Student: This site on proteasome assembly chaperone 3, from Lophotrochozoa, mixes greasy and polar side chains across helices and loops. How can a nanobody cover the former without stranding the latter, which lose water on burial?

Target: MATPTAFGAGPTETFPVLSKQASAEINGNQTEVVCSSYEDYIFLIVTQYMKIGTLIRLSPENVVDSQRNPFVSSKVLLGKDEPMTHVLAKNIQMSMSTSKPVLLSLAMKDTSRETLTEVIKLVQQCKVWS

Starting nanobody: QVQLVESGGGLVQPGGSLRLSCAASGFFSRILMTNWYRQVPGQGLEWVTSIIKDGGTEYADSVKGRFTVSRDNPKSTVSLQMNSLKPEDTGVYYCMATVRLEIVSLHWGQGTQVTVSS

Predicted structure:
């Protein structure tokens, strides 16, 4: 569902989109995180390029059946499909602790250990999910 | 907090084997996932393998069939058995734990050098 903005429509048509953003300079790179919680999914932007980047869908695996599966299903919808993209995306999703699917826009200039560590912290500052 | 110490690196000939160990101290029951990465100086970090708390594993295509990651919960260690080593496996190997306490945080070991050369 693509609800671009909340409107001051009547009470029955109000779709409050909870949104937070945070930014930090991480290892010399300006890093932006924007998180918007929609009814059926979360849209998360993590970028060091001021652009959309690689688009990944993160779907929680059916953990209820096995109780062993913290791995989420990740699928690149647009952009380069590289192993490091999936690993970072899965760590981001684990940090969110949400049962909603996540649509992640990821554009990293730097994948150093410091940057990975700090990005996870920055994402959690944008918590609009439960 | 959580501290990770890698060991087991060294110099080995092509075709040889090494076993790396990542010993965790602190809140080891709170580790959701452990990853192994490797890095050659001046190059980016390369993911090698992941193991989750319940034993599920994933491997990079470049190491499938040659590397095996395992977890010993009583000893709070994760091990990486590396067989049929190649010169391109050379690098500093880091273990990284994804830990949940109040928040989720990533914790890195200091790295252990693996050199595959004749």
């Amino acid at each position: 569902m693509a609800t671009p903005t909340a409107f001051g429509a009547g009470p029955t048509e109000t779709f409050p989109v909870l949104s937070k953003q945070a930014s930090a300079e991480i290892n010399g790179n300006q890093t932006e995180v924007v998180c918007s919680s929609y009814e059926d999914y979360i849209f998360l932007i993590v970028t060091q390029y001021m652009k959309i980047g690689t688009l990944i869908r993160l779907s929680p695996e059916n953990v209820v059946d096995s109780q062993r599966n913290p791995f989420v299903s990740s699928k690149v919808l647009l952009g380069k499909d590289e192993p490091m993209t999936h690993v970072l995306a899965k760590n981001i999703q684990m940090s969110m602790s949400t049962s909603k699917p996540v649509l992640l826009s990821l554009a990293m200039k730097d994948t150093s250990r410091e940057t990975l560590t700090e990005v996870i912290k920055l994402v959690q500052q944008c918590k609009v999910w439960s | 907090q959580v501290q990770l110490v890698e060991s087991g690196g060294g110099l080995v000939q092509p075709g040889g084997s090494l076993r790396l160990s990542c010993a965790a101290s602190g809140f080891f029951s709170r580790i959701l996932m452990t990853n192994w990465y490797r890095q050659v100086p001046g190059q980016g970090l390369e993911w090698v393998t992941s193991i989750i708390k319940d034993g599920g594993t994933e491997y990079a295509d470049s190491v499938k069939g040659r590397f095996t990651v395992s977890r010993d919960n009583p000893k709070s260690t994760v091990s990486l058995q590396m067989n049929s080593l190649k010169p391109e496996d050379t690098g500093v190997y880091y273990c990284m734990a994804t830990v949940r306490l109040e928040i989720v945080s990533l914790h890195w070991g200091q790295g252990t050098q693996v050199t595959v050369s004749s």

Tutor: That depends on each side chain's shape and chemistry. Every structure and binding verdict here comes from computation, not experiment. Numbering runs sequentially along each chain. Replacements are always in the binder, and each trial is compared with the template, the best design so far.

Student: The first trial makes S50L and I52L in CDR2. S50 has no steady contact, while I52 rests on the target's loop residues P70 and F71. Is predicted binding strength sacrificed?

Tutor: Yes, heavily. No reliable pose emerges. Leucine may be too bulky in place of the small serine, but the replacements are not tested separately.

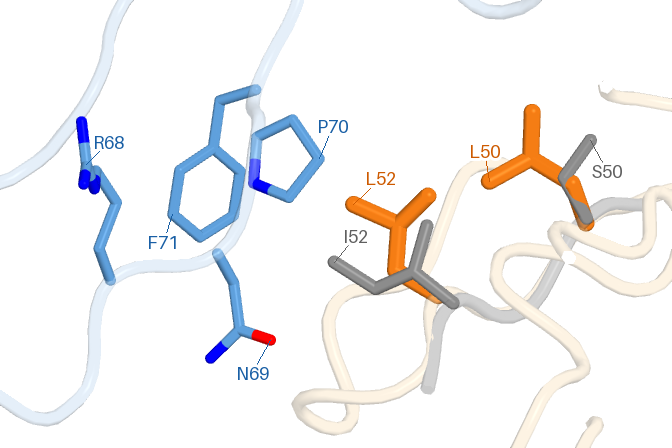
S50L and I52L near target P70 and F71, with old side chains gray, new ones orange and target residues blue. These views use one predicted model apiece and draw its polar contacts as dashes; the text follows the consensus of the predictions, so the two can differ.

Student: Summarise the predicted consequence of R100V with L106F in CDR3. R100 hydrogen-bonds to target S97 and the M94 backbone; L106 lies against target L116, T117 and I120.

Tutor: Greatly reduced binding, with no trustworthy pose. Valine's side chain cannot make arginine's hydrogen bonds, and phenylalanine may fit poorly.

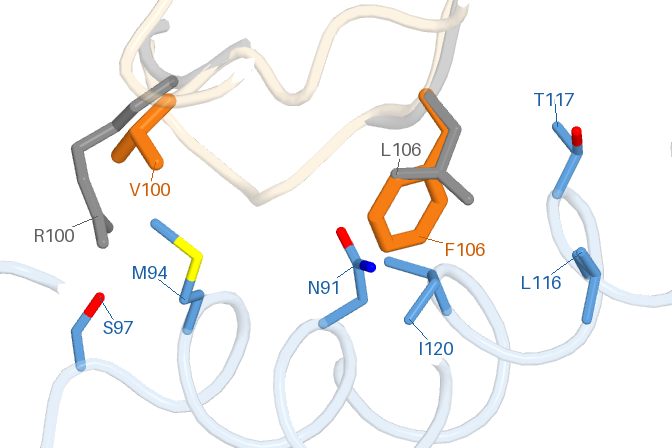
R100V and L106F laid onto the earlier pose, near target M94, S97 and I120.

Student: D54 has no stable partner, and T98 hydrogen-bonds to target N91. With D54S and T98R, is binding tightened or loosened?

Tutor: Tightened, by the look of the prediction, so both enter the template. R98 lies against target M94 and hydrogen-bonds to its backbone. The pose shifts: binder M33 gains target P70, V104 gains S97 and L106 gains N91, while contacts with target V87, K90 and Q124 are lost. S54 remains unengaged, so arginine, with its long stem and polar tip, is the likelier contributor.

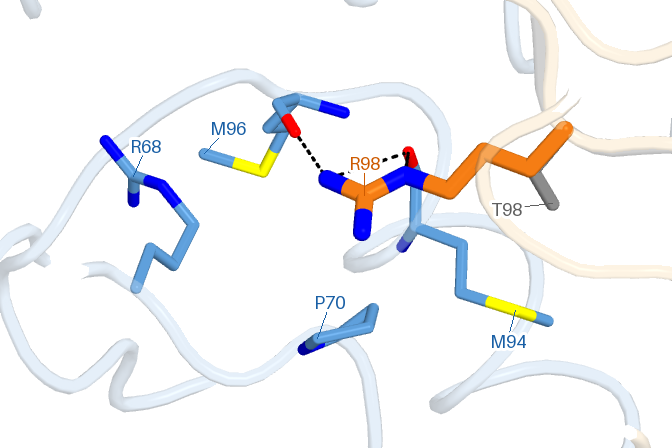
T98R near target P70 and M94, with the old binder laid onto the new pose.

Student: M33 in CDR1 and I52 both touch target P70 and F71. True or false: M33Q with I52L would boost affinity.

Tutor: True, predicted affinity goes up, and both carry forward. Q33 touches F71, while L52 covers P70 and F71. Subtler fit may matter, since no new partner explains the gain. I52L's presence here also casts suspicion on S50L in the first trial, although the template differs.

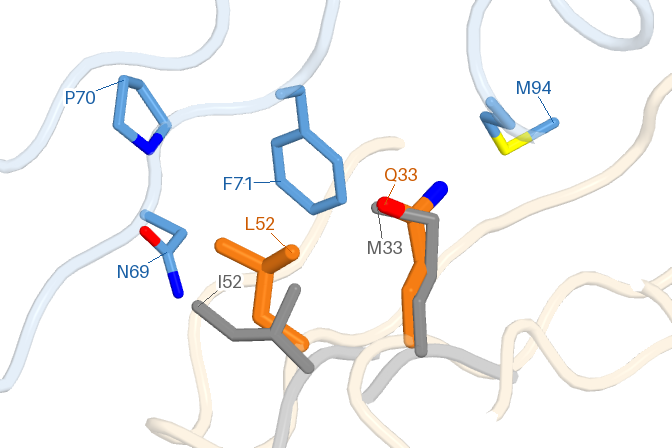
M33Q and I52L beside target P70 and F71.

Student: S50 now meets target F71, and L106 sits on the helix bearing target N91, M94 and S95. Do S50M and L106A sacrifice strength?

Tutor: Yes, a large loss is predicted, and the placement becomes uncertain. Alanine probably leaves the helix poorly covered, while methionine may crowd position 50.

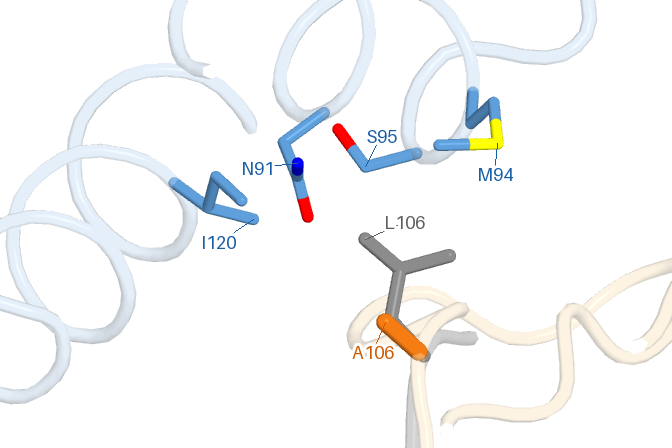
L106A laid onto the earlier pose, near target N91, M94 and S95.

Student: What is the binding consequence of L52T with E102T? L52 covers target P70 and F71; E102 has no lasting contact.

Tutor: Reduced binding is predicted. T52 touches N69 and F71 instead, T102 stays free, and binder L45 picks up target M84. Threonine, smaller and more polar, may cover the loop's rings less well.

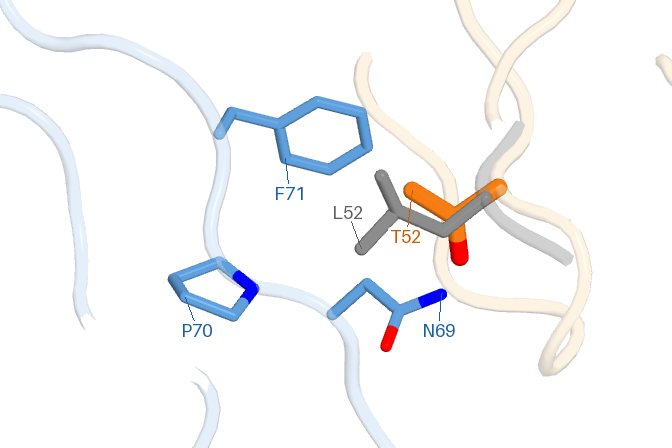
L52T beside target N69, P70 and F71.

Student: N35 grazes target M94, and L106 lies along that helix. Do N35D and L106R tighten or loosen binding?

Tutor: They loosen it sharply in the prediction, which settles on no dependable pose. Both put charge near a greasy methionine, where shedding water could be costly.

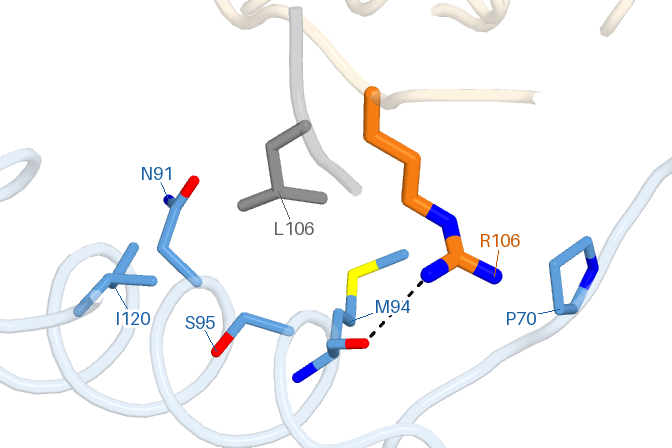
L106R near target N91, M94 and S95.

Student: L52 touches target P70 and F71, and V104 touches target S97. True or false: L52Y with V104A would raise affinity.

Tutor: False; predicted affinity falls steeply. Y52 keeps only F71, and A104 loses its contact. The pose moves, taking binder Q33 and S50 off F71 and breaking R100's hydrogen bond to S97. Disturbing both patches together may be the problem.

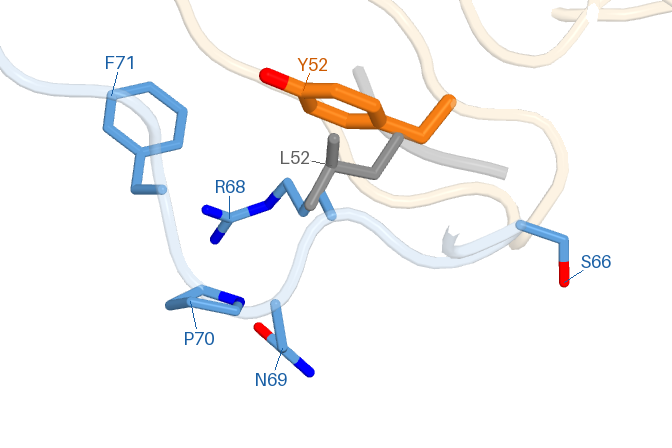
L52Y beside target N69, P70 and F71.

Student: Does L52T with L106I sacrifice strength? The leucines cover the target's P70 and F71 loop and its M94 helix, respectively.

Tutor: Yes, the computed loss is large. Both new residues keep the same partners, so contacts do not explain it. L52T with E102T loses less, hinting that isoleucine's branch next to the backbone suits position 106 poorly.

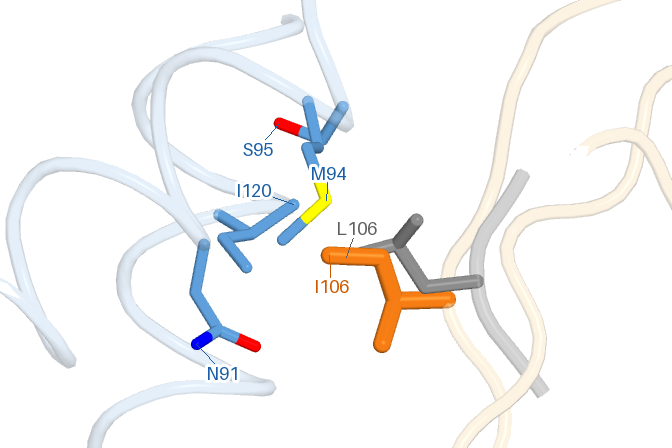
L106I against target N91, M94 and S95.

Student: Summarise the effect of Q33N with L52Y. Both old residues touch target F71, and L52 also touches P70.

Tutor: Essentially unaltered predicted binding; the template stays. In a shifted pose, N33 skims target M94 and Y52 meets N69. Binder R98 loses the salt bridge it has in the template with target E61, but hydrogen-bonds to N91. Binder S50 and M96 lose their packing, while L45 gains target M84 and Y94 hydrogen-bonds to target R113. These exchanges may cancel, so tyrosine at 52 is not always costly.

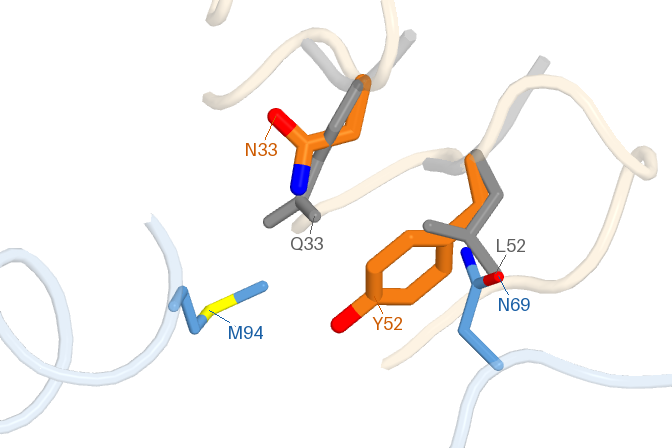
Q33N and L52Y near target N69 and M94, with the old binder laid onto the new pose.

Student: N35 only brushes target M94, while R98 pairs with target E61 and holds M94 by packing and a backbone hydrogen bond. With N35I and R98W, is binding tighter or looser?

Tutor: Far looser, as modelled, without a convincing pose. Tryptophan cannot form the salt bridge, and isoleucine could add a steric problem.

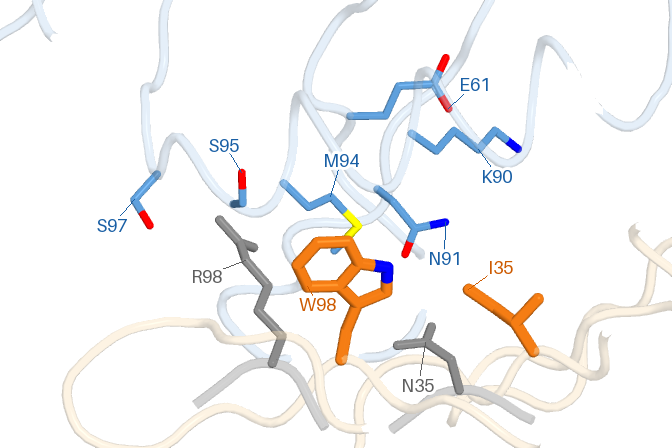
N35I and R98W near target E61, N91 and M94.

Student: R98 links target E61 and M94, and R100 hydrogen-bonds to target S97. True or false: R98Y with R100Q would improve affinity.

Tutor: False; computed affinity drops greatly. Y98 touches N91 and M94 and hydrogen-bonds to N91, but Q100 has no steady partner, and nearby packing rearranges. Losing the arginines' links to E61 and S97 plausibly outweighs the new contacts.

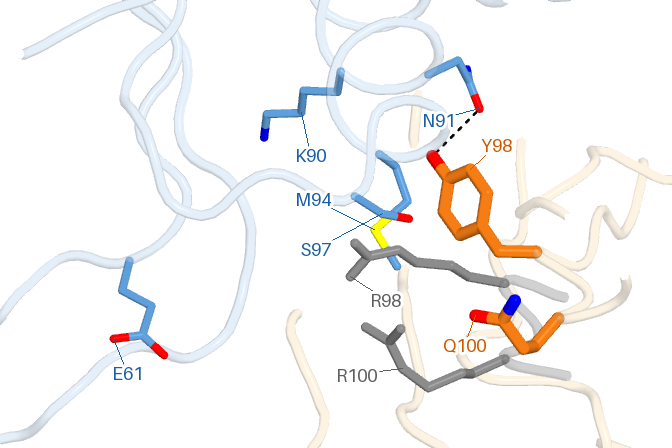
R98Y and R100Q near target E61, N91, M94 and S97.

Student: Do R98K and L106F give up strength? They replace the arginine at target E61 and M94 and the leucine on N91, M94 and S95.

Tutor: Yes, predicted strength falls. K98 retains M94 packing but neither polar link, suggesting that charge alone cannot replace arginine's forked tip. F106 trades N91 for I120. Binder E46 gains target P83, while binder M96 and V104 lose their packing.

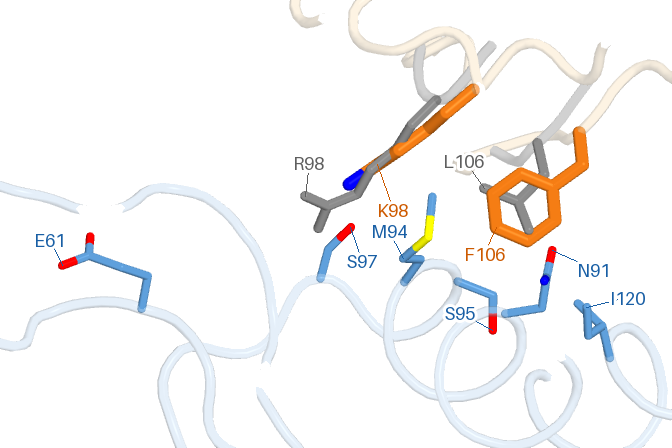
R98K and L106F near target E61, M94, S95 and I120.

Student: What follows from R98M with L106Y, replacing those same residues on either side chain's contacts with E61 and the target's M94 helix?

Tutor: Much weaker predicted binding, with no credible pose. Methionine offers a greasy stem without arginine's hydrogen-bonding tip, and tyrosine may be too large.

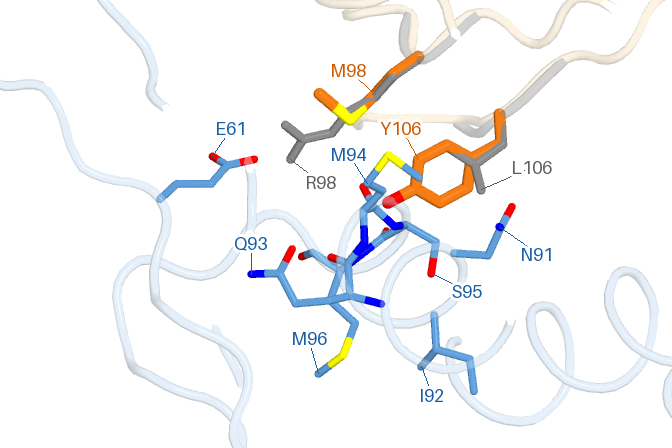
R98M and L106Y laid onto the earlier pose, near target E61, N91 and M94.

Student: S50 and L52 both touch target F71, with L52 also on P70. Do S50R and L52D tighten or loosen the interaction?

Tutor: They are predicted to loosen it greatly. R50 still touches F71, but D52 meets only N69 and binder Q33 leaves F71, though L45 gains target M84. Charged groups probably suit these nonpolar rings poorly.

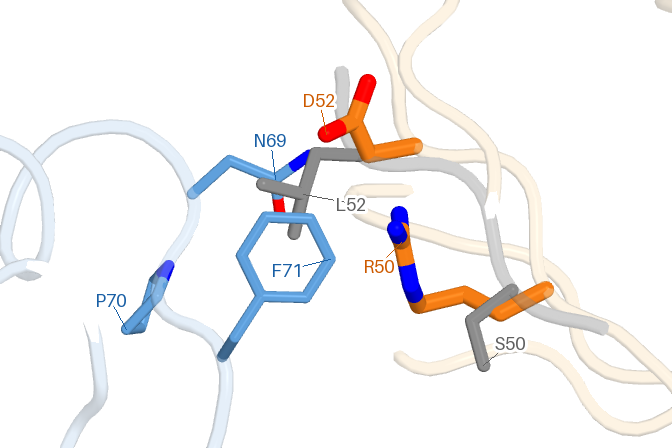
S50R and L52D beside target N69, P70 and F71.

Student: I51 is at the fringe of target F71, and L106 rests on target N91, M94 and S95. True or false: I51M with L106Q would boost affinity.

Tutor: False; expected affinity plunges, and no pose is secure. A polar amide may substitute poorly for leucine against the helix, though I51M could contribute.

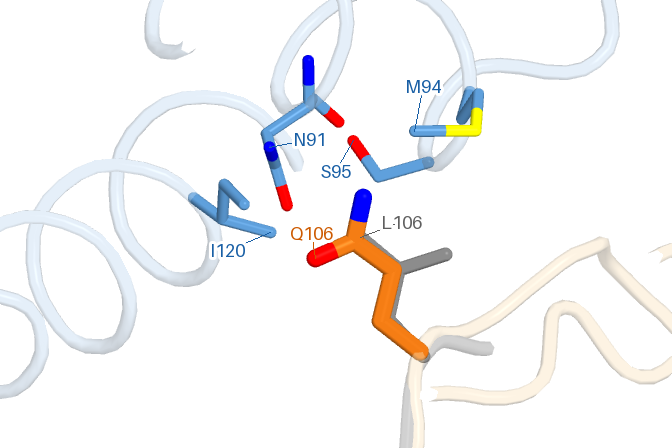
L106Q laid onto the earlier pose, near target N91, M94 and S95.

Student: I51 and S54 only graze target F71 and Q67, respectively. Do I51T and S54G sacrifice strength?

Tutor: No, predicted strength is roughly preserved, and the template stays. T51 still skims F71, and G54 has no steady contact. Both positions seem peripheral.

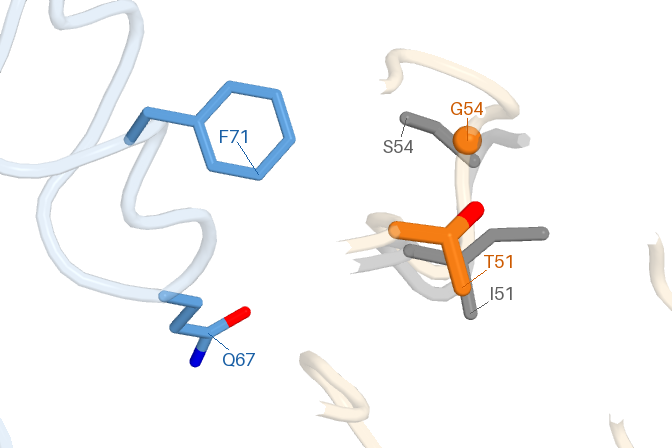
I51T and S54G near target Q67 and F71.

Student: Which design is best overall?

Tutor: The template from the fourth trial, carrying M33Q, I52L, D54S and T98R. Its interface is confidently modelled, and it is predicted to bind better than the starting nanobody.

Final design: QVQLVESGGGLVQPGGSLRLSCAASGFFSRILQTNWYRQVPGQGLEWVTSILKSGGTEYADSVKGRFTVSRDNPKSTVSLQMNSLKPEDTGVYYCMARVRLEIVSLHWGQGTQVTVSS

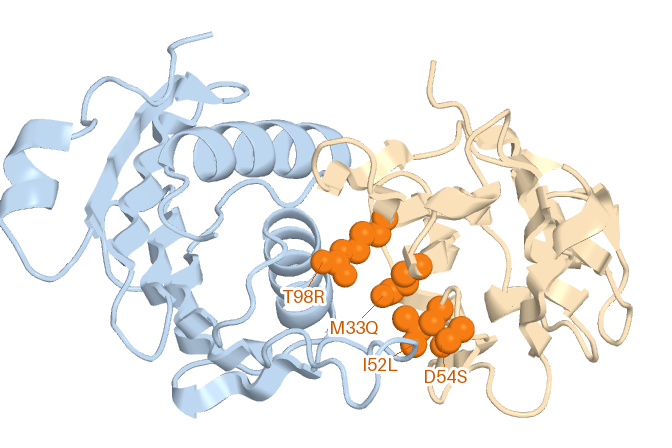
The whole final complex, with the target pale blue, the binder pale orange and side chains that differ from the start as orange spheres.

Student: What does this target want from a binder?

Tutor: The predictions favor arginine at binder position 98, spanning target E61 and M94, and leucine at 106 against N91, M94 and S95. Binder M96 adds packing on M94, while R100 and V104 hold target S97. At the target's P70 and F71 loop, they favor leucine at 52 beside Q33 and a small serine at 50, although N33 with Y52 does about as well. The framework contributes too: Y37 meets target V87 and N91, while L45, Y94 and W108 surround target R113.

They disfavor enlarging 50, charging 35 or 52, and replacing either arginine or L106, even conservatively, whereas 51 and 54 tolerate some change. Because every trial pairs replacements, each preference for a single position remains an inference.